Q: The target is glutathione S-transferase 1-1-like from Bradysia coprophila: MSKLTLFYNIASPPARFAVVTASHLGLDVDLKSVNLGEGEQFKPEYLAINPAGTVPALLDGDLMISDSSAISIYLVDKYANDDSLYPKDPVKRAKVNEKLFYIAGTVFQTGTLIIFPVIFGSSTEINQDVVKKFDRIFKTIETFLSETKFIAGDSLTLPDLFLWSLLESATRLIPCDPERWKNTMGWLERMREHPSNEFMQKGADFHISAFNSCLERNKKAQNKK

The starting design is an 83-residue minibinder: SIDDGVEEILADPGDSLYDVLMKLKKFMRKKGYSDEILNMAVVALSLIGEMYDMLEGIKNTKDKDEIAEIARKFNRYLKPLAQ

Backbone model:
Amino acid sequence: MSKLTLFYNIASPPARFAVVTASHLGLDVDLKSVNLGEGEQFKPEYLAINPAGTVPALLDGDLMISDSSAISIYLVDKYANDDSLYPKDPVKRAKVNEKLFYIAGTVFQTGTLIIFPVIFGSSTEINQDVVKKFDRIFKTIETFLSETKFIAGDSLTLPDLFLWSLLESATRLIPCDPERWKNTMGWLERMREHPSNEFMQKGADFHISAFNSCLERNKKAQNKK
Amino acid sequence: SIDDGVEEILADPGDSLYDVLMKLKKFMRKKGYSDEILNMAVVALSLIGEMYDMLEGIKNTKDKDEIAEIARKFNRYLKPLAQ
């Protein structure tokens, strides 16, 4: 097996998705943590691999690719012993792609609307308009999971791993009534049975701990007024 | 004032984006921000692409007023984190 190098940061849900994909496949990967705070993503040697200066990024020999979904698809197509995470059957693959793009384009992007006003602004609470957007996201996911055991079917596929990384953070931030979202919470408990659960929980805890620190700091600043 | 001394951030020929970031951090450190706060801001701004844009803006200009504007923008992200 050629040497695989995967650049990541544990605070990044997309980066955790790529790492967990490699771990699920049992791949021997050289995991390189990128210290984003120190600016390592802007060093010339990193930008030669990924001009966007983001995580994750993959090296496989001369191949350099970024984007967590592209990396994960590549790893499955090249290195997986079967196609279970990314089925080759066109109908099953279409359903997997449908969910993967929904998660990347809607779930992930909406999550930044919660995080950034607290970290970059002075917000002392989560924006209720964003909470409404997440309520619709949870309803949509709940509907998908009312029809299948996993997000794209009755077996684990790549969109489950990505969604898992996002929802571990989201459910720590937004009140999630387990009676209202039974299928989603059941799915989350199934995902937590994955061998990478310790890694996933550690990443989510770190991510949300940083968020909560900023929120409390903003509240203290507001009260001194 | 955050505007005082912004010429320190001015990029030299051949500076990488990393070199520009180090100059910006040094400048902000002189304004009283800890490395912990600076690094938190760099992480957050990198996740939304704003850090790349700020550093490229500094690298591609000799206009001190443009550099001061970018420094003020970075300072606005730092203030909530420092409290």
């Amino acid at each position: 097996m050629s040497k695989l190098t995967l650049f990541y940061n544990i605070a990044s849900p997309p980066a955790r998705f790529a790492v967990v994909t490699a771990s699920h496949l049992g791949l021997d990967v050289d995991l390189k943590s990128v210290n984003l705070g120190e600016g390592e993503q802007f060093k010339p040697e990193y930008l030669a691999i990924n001009p966007a200066g983001t995580v994750p990024a993959l090296l496989d020999g001369d191949l350099m690719i970024s984007d967590s979904s592209a990396i994960s698809i590549y790893l499955v197509d090249k290195y997986a012993n079967d196609d279970s995470l990314y089925p080759k059957d066109p109908v099953k693959r279409a359903k997997v792609n449908e969910k993967l793009f929904y998660i990347a384009g809607t779930v992930f992007q909406t999550g930044t609307l919660i995080i950034f006003p607290v970290i970059f602004g002075s917000s002392t609470e989560i924006n209720q308009d964003v909470v409404k957007k997440f309520d619709r996201i949870f309803k949509t996911i709940e509907t998908f999971l009312s029809e299948t055991k996993f997000i794209a079917g009755d077996s684990l596929t790549l969109p489950d791993l990505f969604l898992w990384s996002l929802l571990e953070s989201a459910t720590r931030l937004i009140p999630c009534d387990p009676e209202r979202w039974k299928n989603t919470m059941g799915w989350l408990e199934r995902m937590r049975e994955h061998p990478s659960n310790e890694f996933m929980q550690k990443g989510a805890d770190f991510h949300i701990s940083a968020f909560n620190s900023c929120l409390e700091r903003n509240k203290k600043a507001q009260n001194k007024k | 004032s955050i505007d005082d001394g912004v010429e320190e951030i001015l990029a030299d020929p051949g500076d990488s984006l990393y070199d520009v970031l180090m100059k910006l951090k040094k400048f902000m450190r002189k304004k009283g921000y800890s490395d912990e706060i600076l690094n938190m801001a760099v992480v957050a701004l990198s996740l939304i692409g704003e850090m790349y844009d700020m550093l490229e803006g500094i690298k591609n200009t000799k206009d001190k007023d443009e550099i001061a504007e970018i420094a003020r923008k970075f300072n606005r992200y730092l203030k909530p984190l420092a409290q």

A: All structures and outcomes here are computed predictions, not laboratory measurements.

Q: What comes of the first trial, Y18L, L21E and Y77R?

A: Predicted affinity is lower. The substitutions lie in binder helices 1 and 4, but neither design settles into a reliable position on the target, so contacts cannot explain the drop.

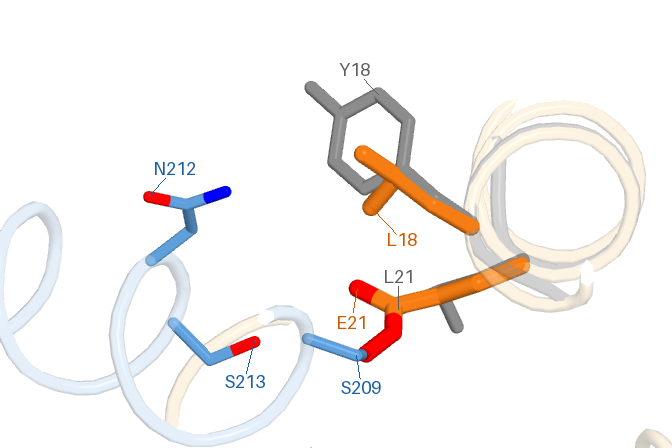
Y18L and L21E near target Ser209, Asn212 and Ser213, with the old binder laid onto the new pose, old side chains gray, new ones orange and target residues blue. The close-ups each come from a single predicted structure, whose polar contacts are dashed; the text goes by what most predictions agree on, which may be fewer bonds.

Q: What about Y18Q, K25A and I37R?

A: This is also a poorer predicted binder than the start, which remains the running best. With these changes to helices 1 and 2, placement is still too uncertain to suggest why.

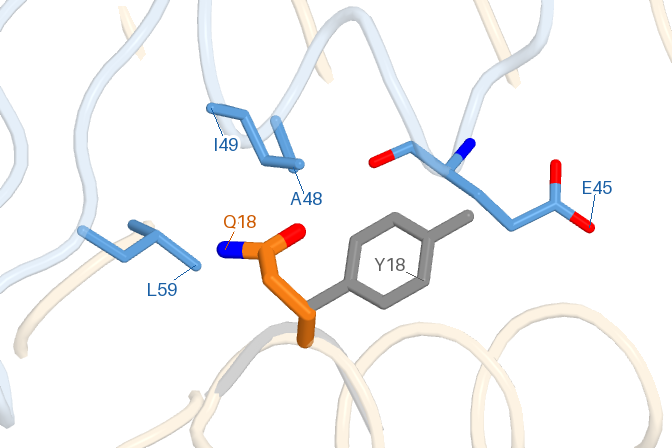
Y18Q near target Glu45, Ala48, Ile49 and Leu59, with the old binder laid onto the new pose.

Q: And L17W, L45R and I48M?

A: They are predicted to be damaging. Helix 1 gains a bulky ring and helix 2 a positive charge, but there is again no dependable interface to interpret.

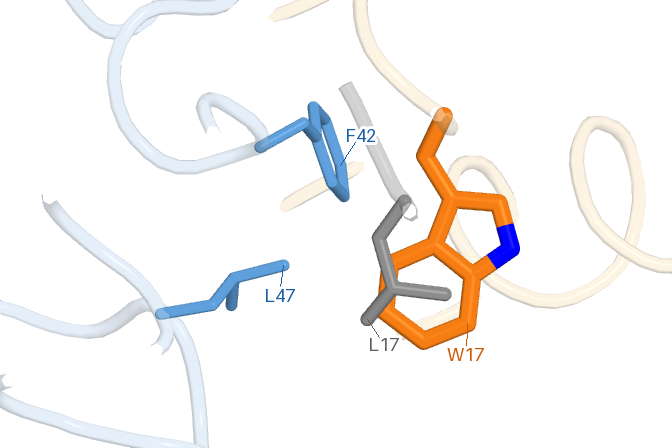
L17W with target Phe42 and Leu47.

Q: How do A44Y and P80K fare?

A: They make a better predicted binder and become part of the running best. The binder now has a defined position. Its Tyr44, in helix 2, lies against target Phe116 and Phe120, while its Lys80, in helix 4, just grazes target Ser122. A tyrosine ring can cover aromatic surface that alanine cannot reach, which plausibly helps, though neither substitution is tested alone.

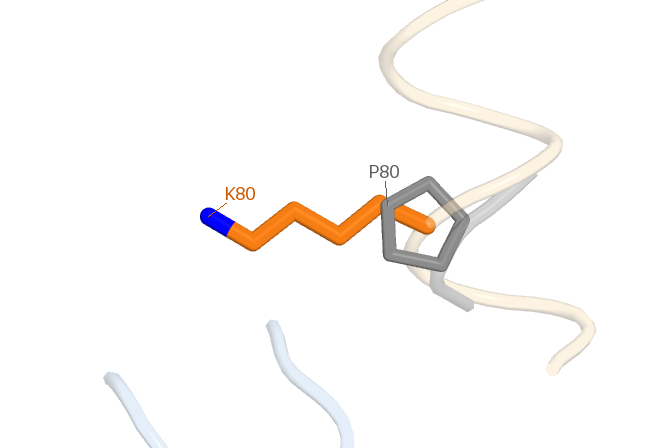
P80K, with the old binder laid onto the new pose and no target residue close enough to draw.

Q: What happens with M22H, M40W and V42H?

A: Predicted affinity is much lower, and the placement becomes unreliable. Beforehand, binder Met40 rests against target Arg217, binder Met22 brushes target Glu38, and binder Val42 skims the target between Leu36 and Phe42. Rigid rings may fit poorly where flexible or small side chains sit.

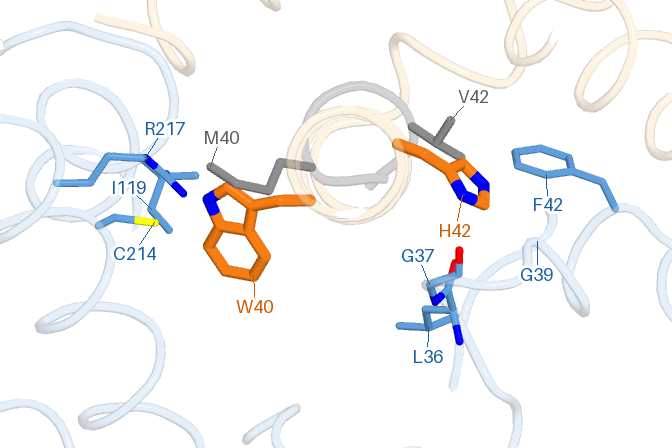
M40W and V42H with target residues including Leu36, Gly37, Phe42 and Arg217.

Q: What do V42I, V43A and I48T do?

A: These helix 2 substitutions are predicted to be very damaging, and no clear pose survives. Binder Val43 had nestled against target Leu36 and Phe120, which alanine would cover less well. Binder Val42 had only marginal contacts and Ile48 no consistent ones, so crowding or altered packing within the binder could also contribute.

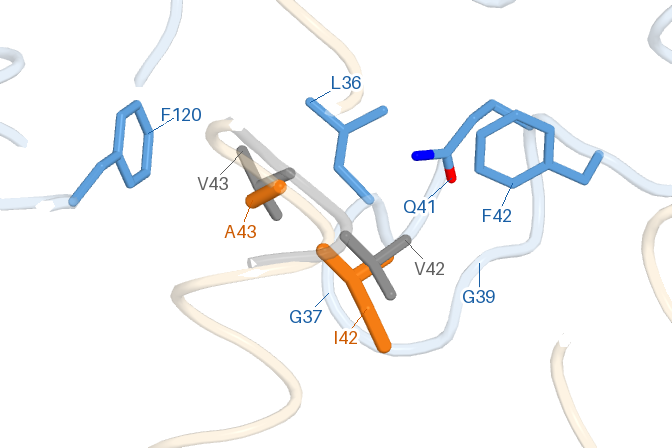
V42I and V43A with target residues including Leu36, Gly37, Phe42 and Phe120.

Q: How about L17E, Y44R and L47V?

A: The result is a poorer predicted binder, with uncertain placement. In the running best, binder Leu17 meets target Leu47, and binder Tyr44 and Leu47 both lie against target Phe116 and Phe120. Charged side chains and a shorter valine probably suit these oily surfaces less well.

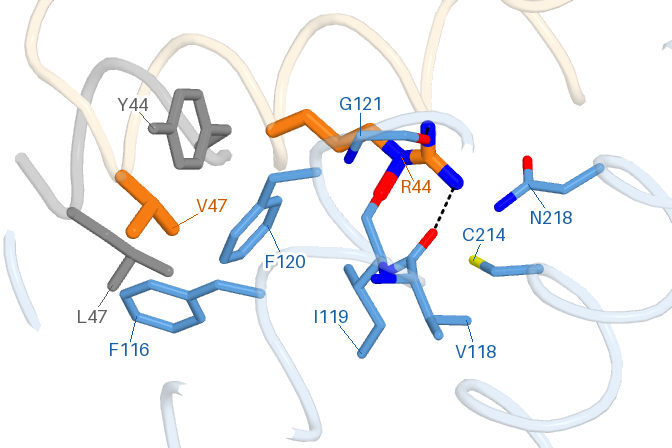
Y44R and L47V with target residues including Phe116, Ile119 and Phe120.

Q: And the trial of L55V with K80I?

A: Predicted affinity is lower, and the pose is no longer dependable. Binder Leu55, in helix 3, had leaned on target Phe42, which valine may struggle to reach. Binder Lys80 had hardly met target Ser122, so isoleucine might leave a greasy group exposed.

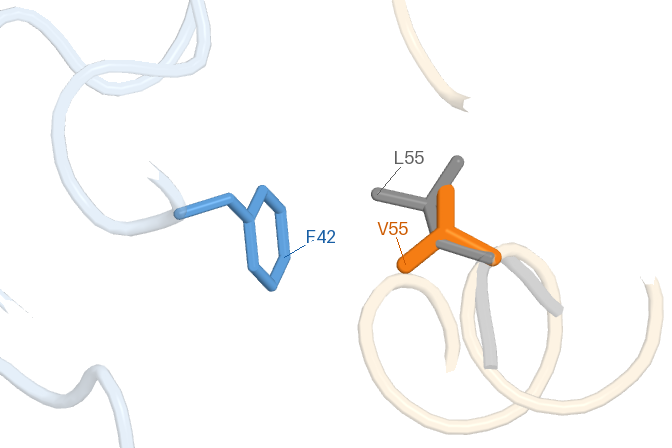
L55V with target Phe42.

Q: What follows from Y18N, N39Y and Y44F?

A: A far poorer predicted binder, without a settled position. Binder Tyr18 had covered target Gly39, Phe42 and Lys43, with a hydrogen bond between its backbone and that of Phe42. Asparagine could keep that bond but offers less surface. Binder Asn39 had touched target Gly37 and hydrogen-bonded to Glu38, a fit tyrosine may disrupt. Binder Tyr44 loses only its hydroxyl, whose contribution cannot be separated here.

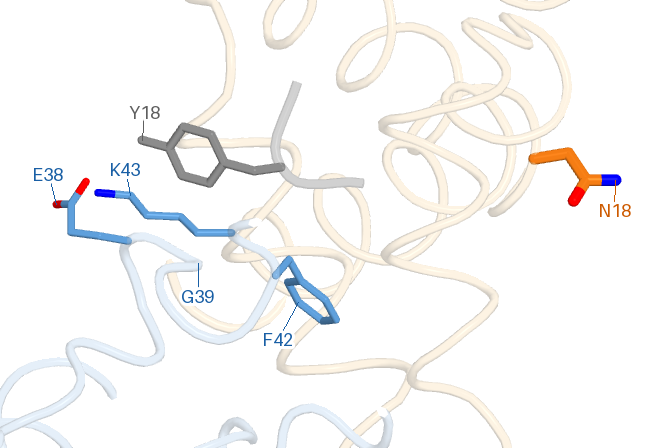
Y18N near target Glu38, Gly39, Phe42 and Lys43, with the variant laid onto the earlier design's pose.

Q: What is the outcome of V43H, Y77R and Q83E?

A: Predicted affinity is much higher, making this the running best. The pose shifts. Binder Tyr77 had no consistent contact, whereas Arg77 lies against target Phe116 and Phe120, perhaps because its flat, positive end suits aromatic faces. Binder His43 keeps valine's contact with target Leu36 but leaves Phe120. At the binder's tail, Glu83 grazes target Arg217, where Gln83 grazed target Ala221.

Elsewhere, binder Tyr44 gains target Ile119 and Ala210, plus a hydrogen bond to the backbone of target His207. Binder Met40 leaves target Arg217, and binder Leu47 leaves both phenylalanines. No single substitution can take the credit, and Y77R also appears in the unfavorable first trial, so context seems to matter.

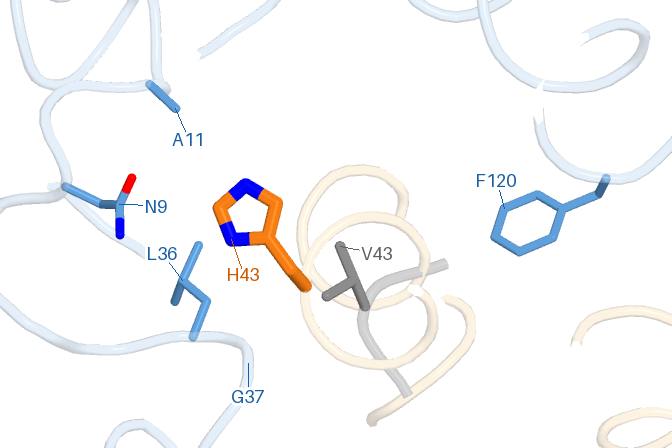
V43H with target Asn9, Ala11, Leu36, Gly37 and Phe120.

Q: Where do L17I, L45R and R77Y lead?

A: To much lower predicted affinity and no trustworthy pose. Binder Leu45 had rested on target Phe120, and binder Arg77 on target Phe116 and Phe120. Arginine at position 45 may bury a charge awkwardly, while the reversion removes one that seems well placed. Isoleucine could also fit target Phe42 and Leu47 less well than binder Leu17 does.

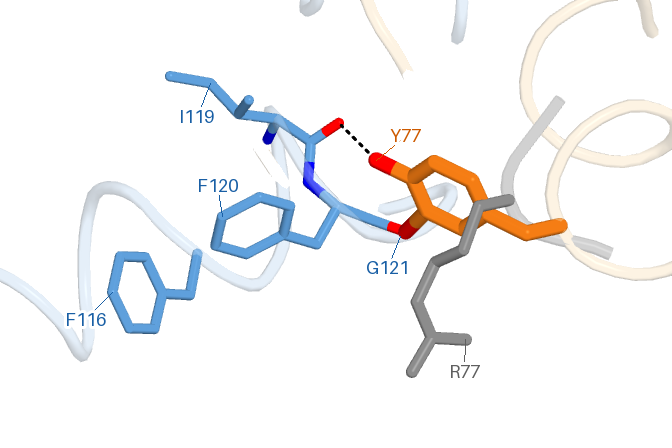
R77Y with target Phe116, Ile119, Phe120 and Gly121.

Q: What about K25Q, A41L and E50M?

A: The set is predicted to be severely damaging, leaving the placement unresolved. Binder Lys25 had hydrogen-bonded to the backbone of target Gly37, which the shorter glutamine may miss. Binder Ala41 had brushed target Phe120, perhaps without room for leucine. Binder Glu50 had lain against target Phe116, a contact that gives no obvious reason to disfavor methionine.

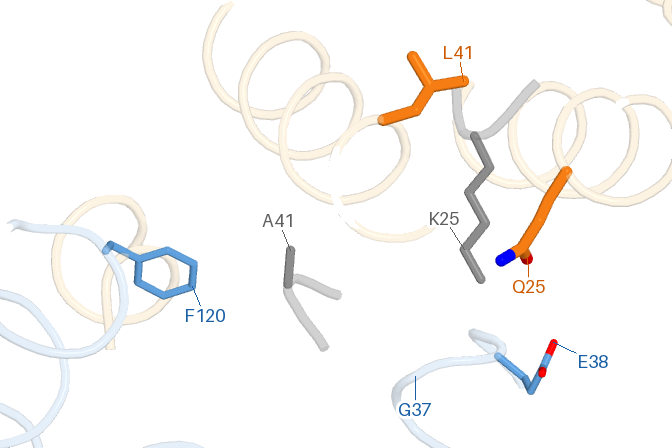
K25Q and A41L near target Gly37, Glu38 and Phe120, with the variant laid onto the earlier design's pose.

Q: How does R77Y do alongside L81W?

A: It is a much poorer predicted binder, although it keeps a defined pose. Binder Tyr77 retains target Phe120 but loses Phe116. Binder Trp81 keeps leucine's contacts with target Ile119 and Phe120, adding Cys214 and a hydrogen bond to the Ile119 backbone, and binder Ile48 reaches target Phe120. However, binder Tyr44 loses its bond to target His207, and binder Glu50 leaves target Phe116. The new contacts apparently fail to make up for those displaced.

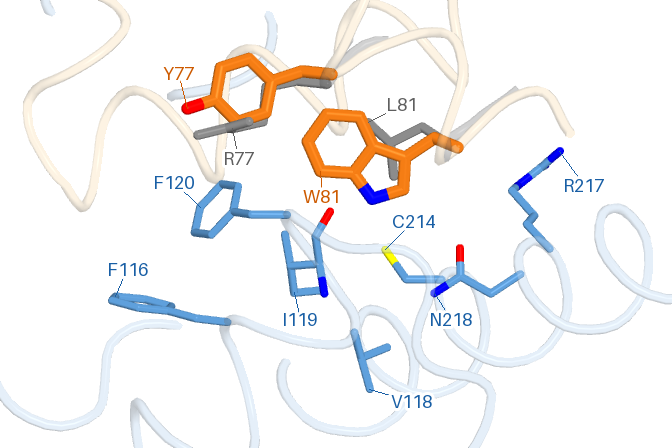
L81W and R77Y with target residues including Phe116, Ile119, Phe120 and Cys214.

Q: And E7D, L55I and N75D?

A: They are predicted to be advantageous and carry forward into the running best. Binder Ile55 sits against target Phe42 as leucine did, while binder positions 7 and 75 have no lasting target contact before or after. Elsewhere, binder Lys25 gains a salt bridge with target Glu38, and binder Lys80 a hydrogen bond to target Ser122. The benefit may be indirect, since the substituted residues' own contacts do not explain it.

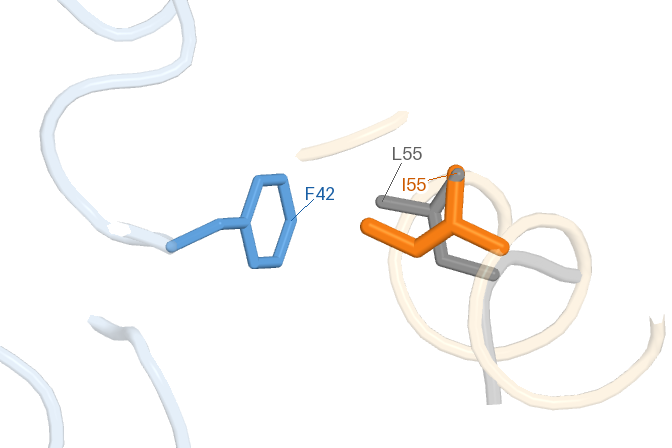
L55I with target Phe42.

Q: What do H43Y, Y44A and L45F give?

A: Predicted affinity is far lower, and the binder has no clear position. Alanine removes the ring that binder Tyr44 sets against target Ile119, Phe120 and Ala210, along with the hydroxyl that bonds to the target backbone at His207 and Ala210. Larger rings may also crowd the places where binder His43 meets target Leu36 and binder Leu45 meets target Phe120.

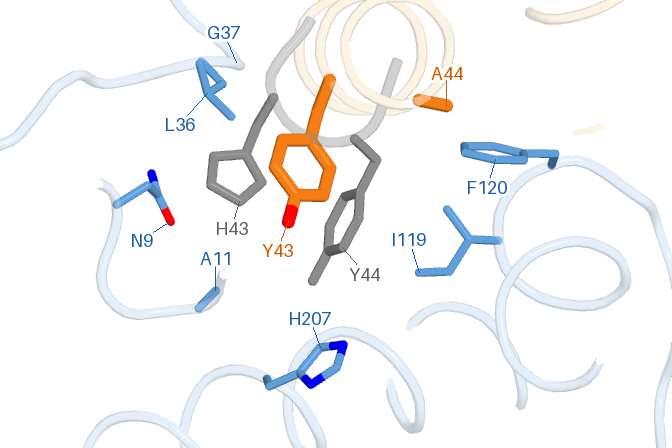
Y44A and H43Y with target residues including Leu36, Ile119, Phe120 and His207.

Q: How does the trial of L81I and E83D turn out?

A: It yields a poorer predicted binder. Binder Ile81 keeps leucine's contact with target Phe120, adds Ile119 and bonds through its own backbone to target Arg217. But the shorter binder Asp83 only skims that arginine, which Glu83 lay against. Hydrogen bonds from binder Tyr44 to target Ala210 and binder Lys80 to target Ser122 also disappear, which may outweigh the gains.

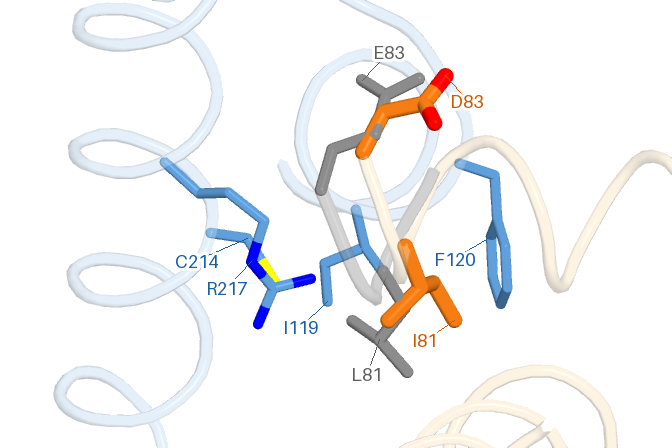
L81I and E83D with target Ile119, Phe120, Cys214 and Arg217.

Q: What about Y18N, Y44R and Y52F?

A: Together they are predicted to be highly damaging, and the pose becomes uncertain. The binder loses the Tyr18 ring beside target Phe42 and the Tyr44 ring beside target Phe120. Binder Tyr52 had touched target Phe42 and Ala52 and hydrogen-bonded to the backbone of target Pro51, a bond phenylalanine's side chain cannot make. Any of these losses could contribute.

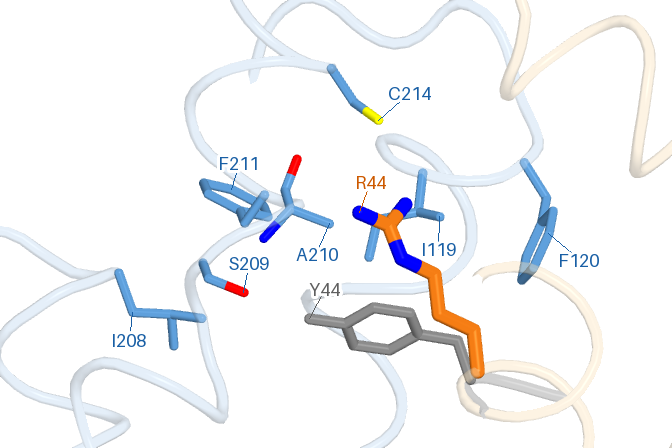
Y44R near target residues including Ile119, Phe120 and Ala210, with the variant laid onto the earlier design's pose.

Q: Which design is best overall?

A: The one carrying E7D, V43H, A44Y, L55I, N75D, Y77R, P80K and Q83E. It is a far better predicted binder than the start, with a confidently modelled interface.

Its sequence is: SIDDGVDEILADPGDSLYDVLMKLKKFMRKKGYSDEILNMAVHYLSLIGEMYDMIEGIKNTKDKDEIAEIARKFDRRLKKLAE

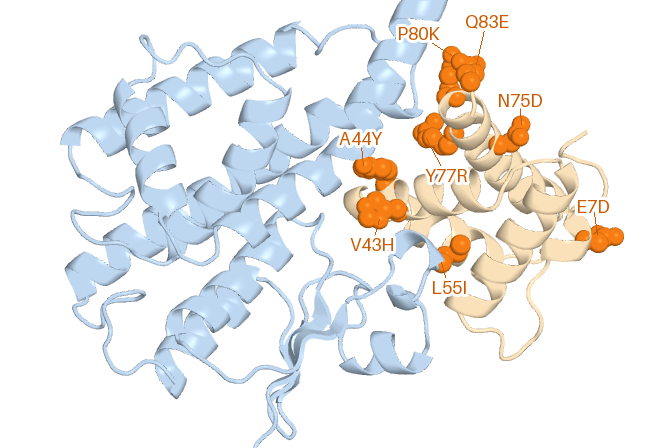
The whole final complex, with the target pale blue, the binder pale orange and side chains that differ from the start as orange spheres.

Q: What does this target want from a binder?

A: The predictions favor covering two hydrophobic patches, with polar bonds around their edges. Substitutions always come in groups here, so individual preferences are inferences.

Around target Phe116, Ile119 and Phe120, they favor binder Tyr44, with a ring for packing and a hydroxyl for the target backbone. It is supported by the binder's aliphatic Leu45, Ile48 and Leu81 and the long side chains of Arg77 and Glu50. Around target Phe42, they favor the binder's aromatic Tyr18 and Tyr52 with nonpolar Leu17, Leu21, Met51 and Ile55. Binder His43 and Leu47 cover target Leu36.

At the edges, the favored design pairs binder Lys25 and Asn39 with target Glu38, binder Ser46 with target Gln41, binder Lys80 with target Ser122, and binder Glu83 with target Arg217.

In the binder, the predictions disfavor combinations that replace the interface tyrosines, return Arg77 to tyrosine, add bulk at positions 40 to 42, put a charge or ring at 45, or shorten 55 or 83. Extra contacts at one position may not be worth having if hydrogen bonds elsewhere are lost.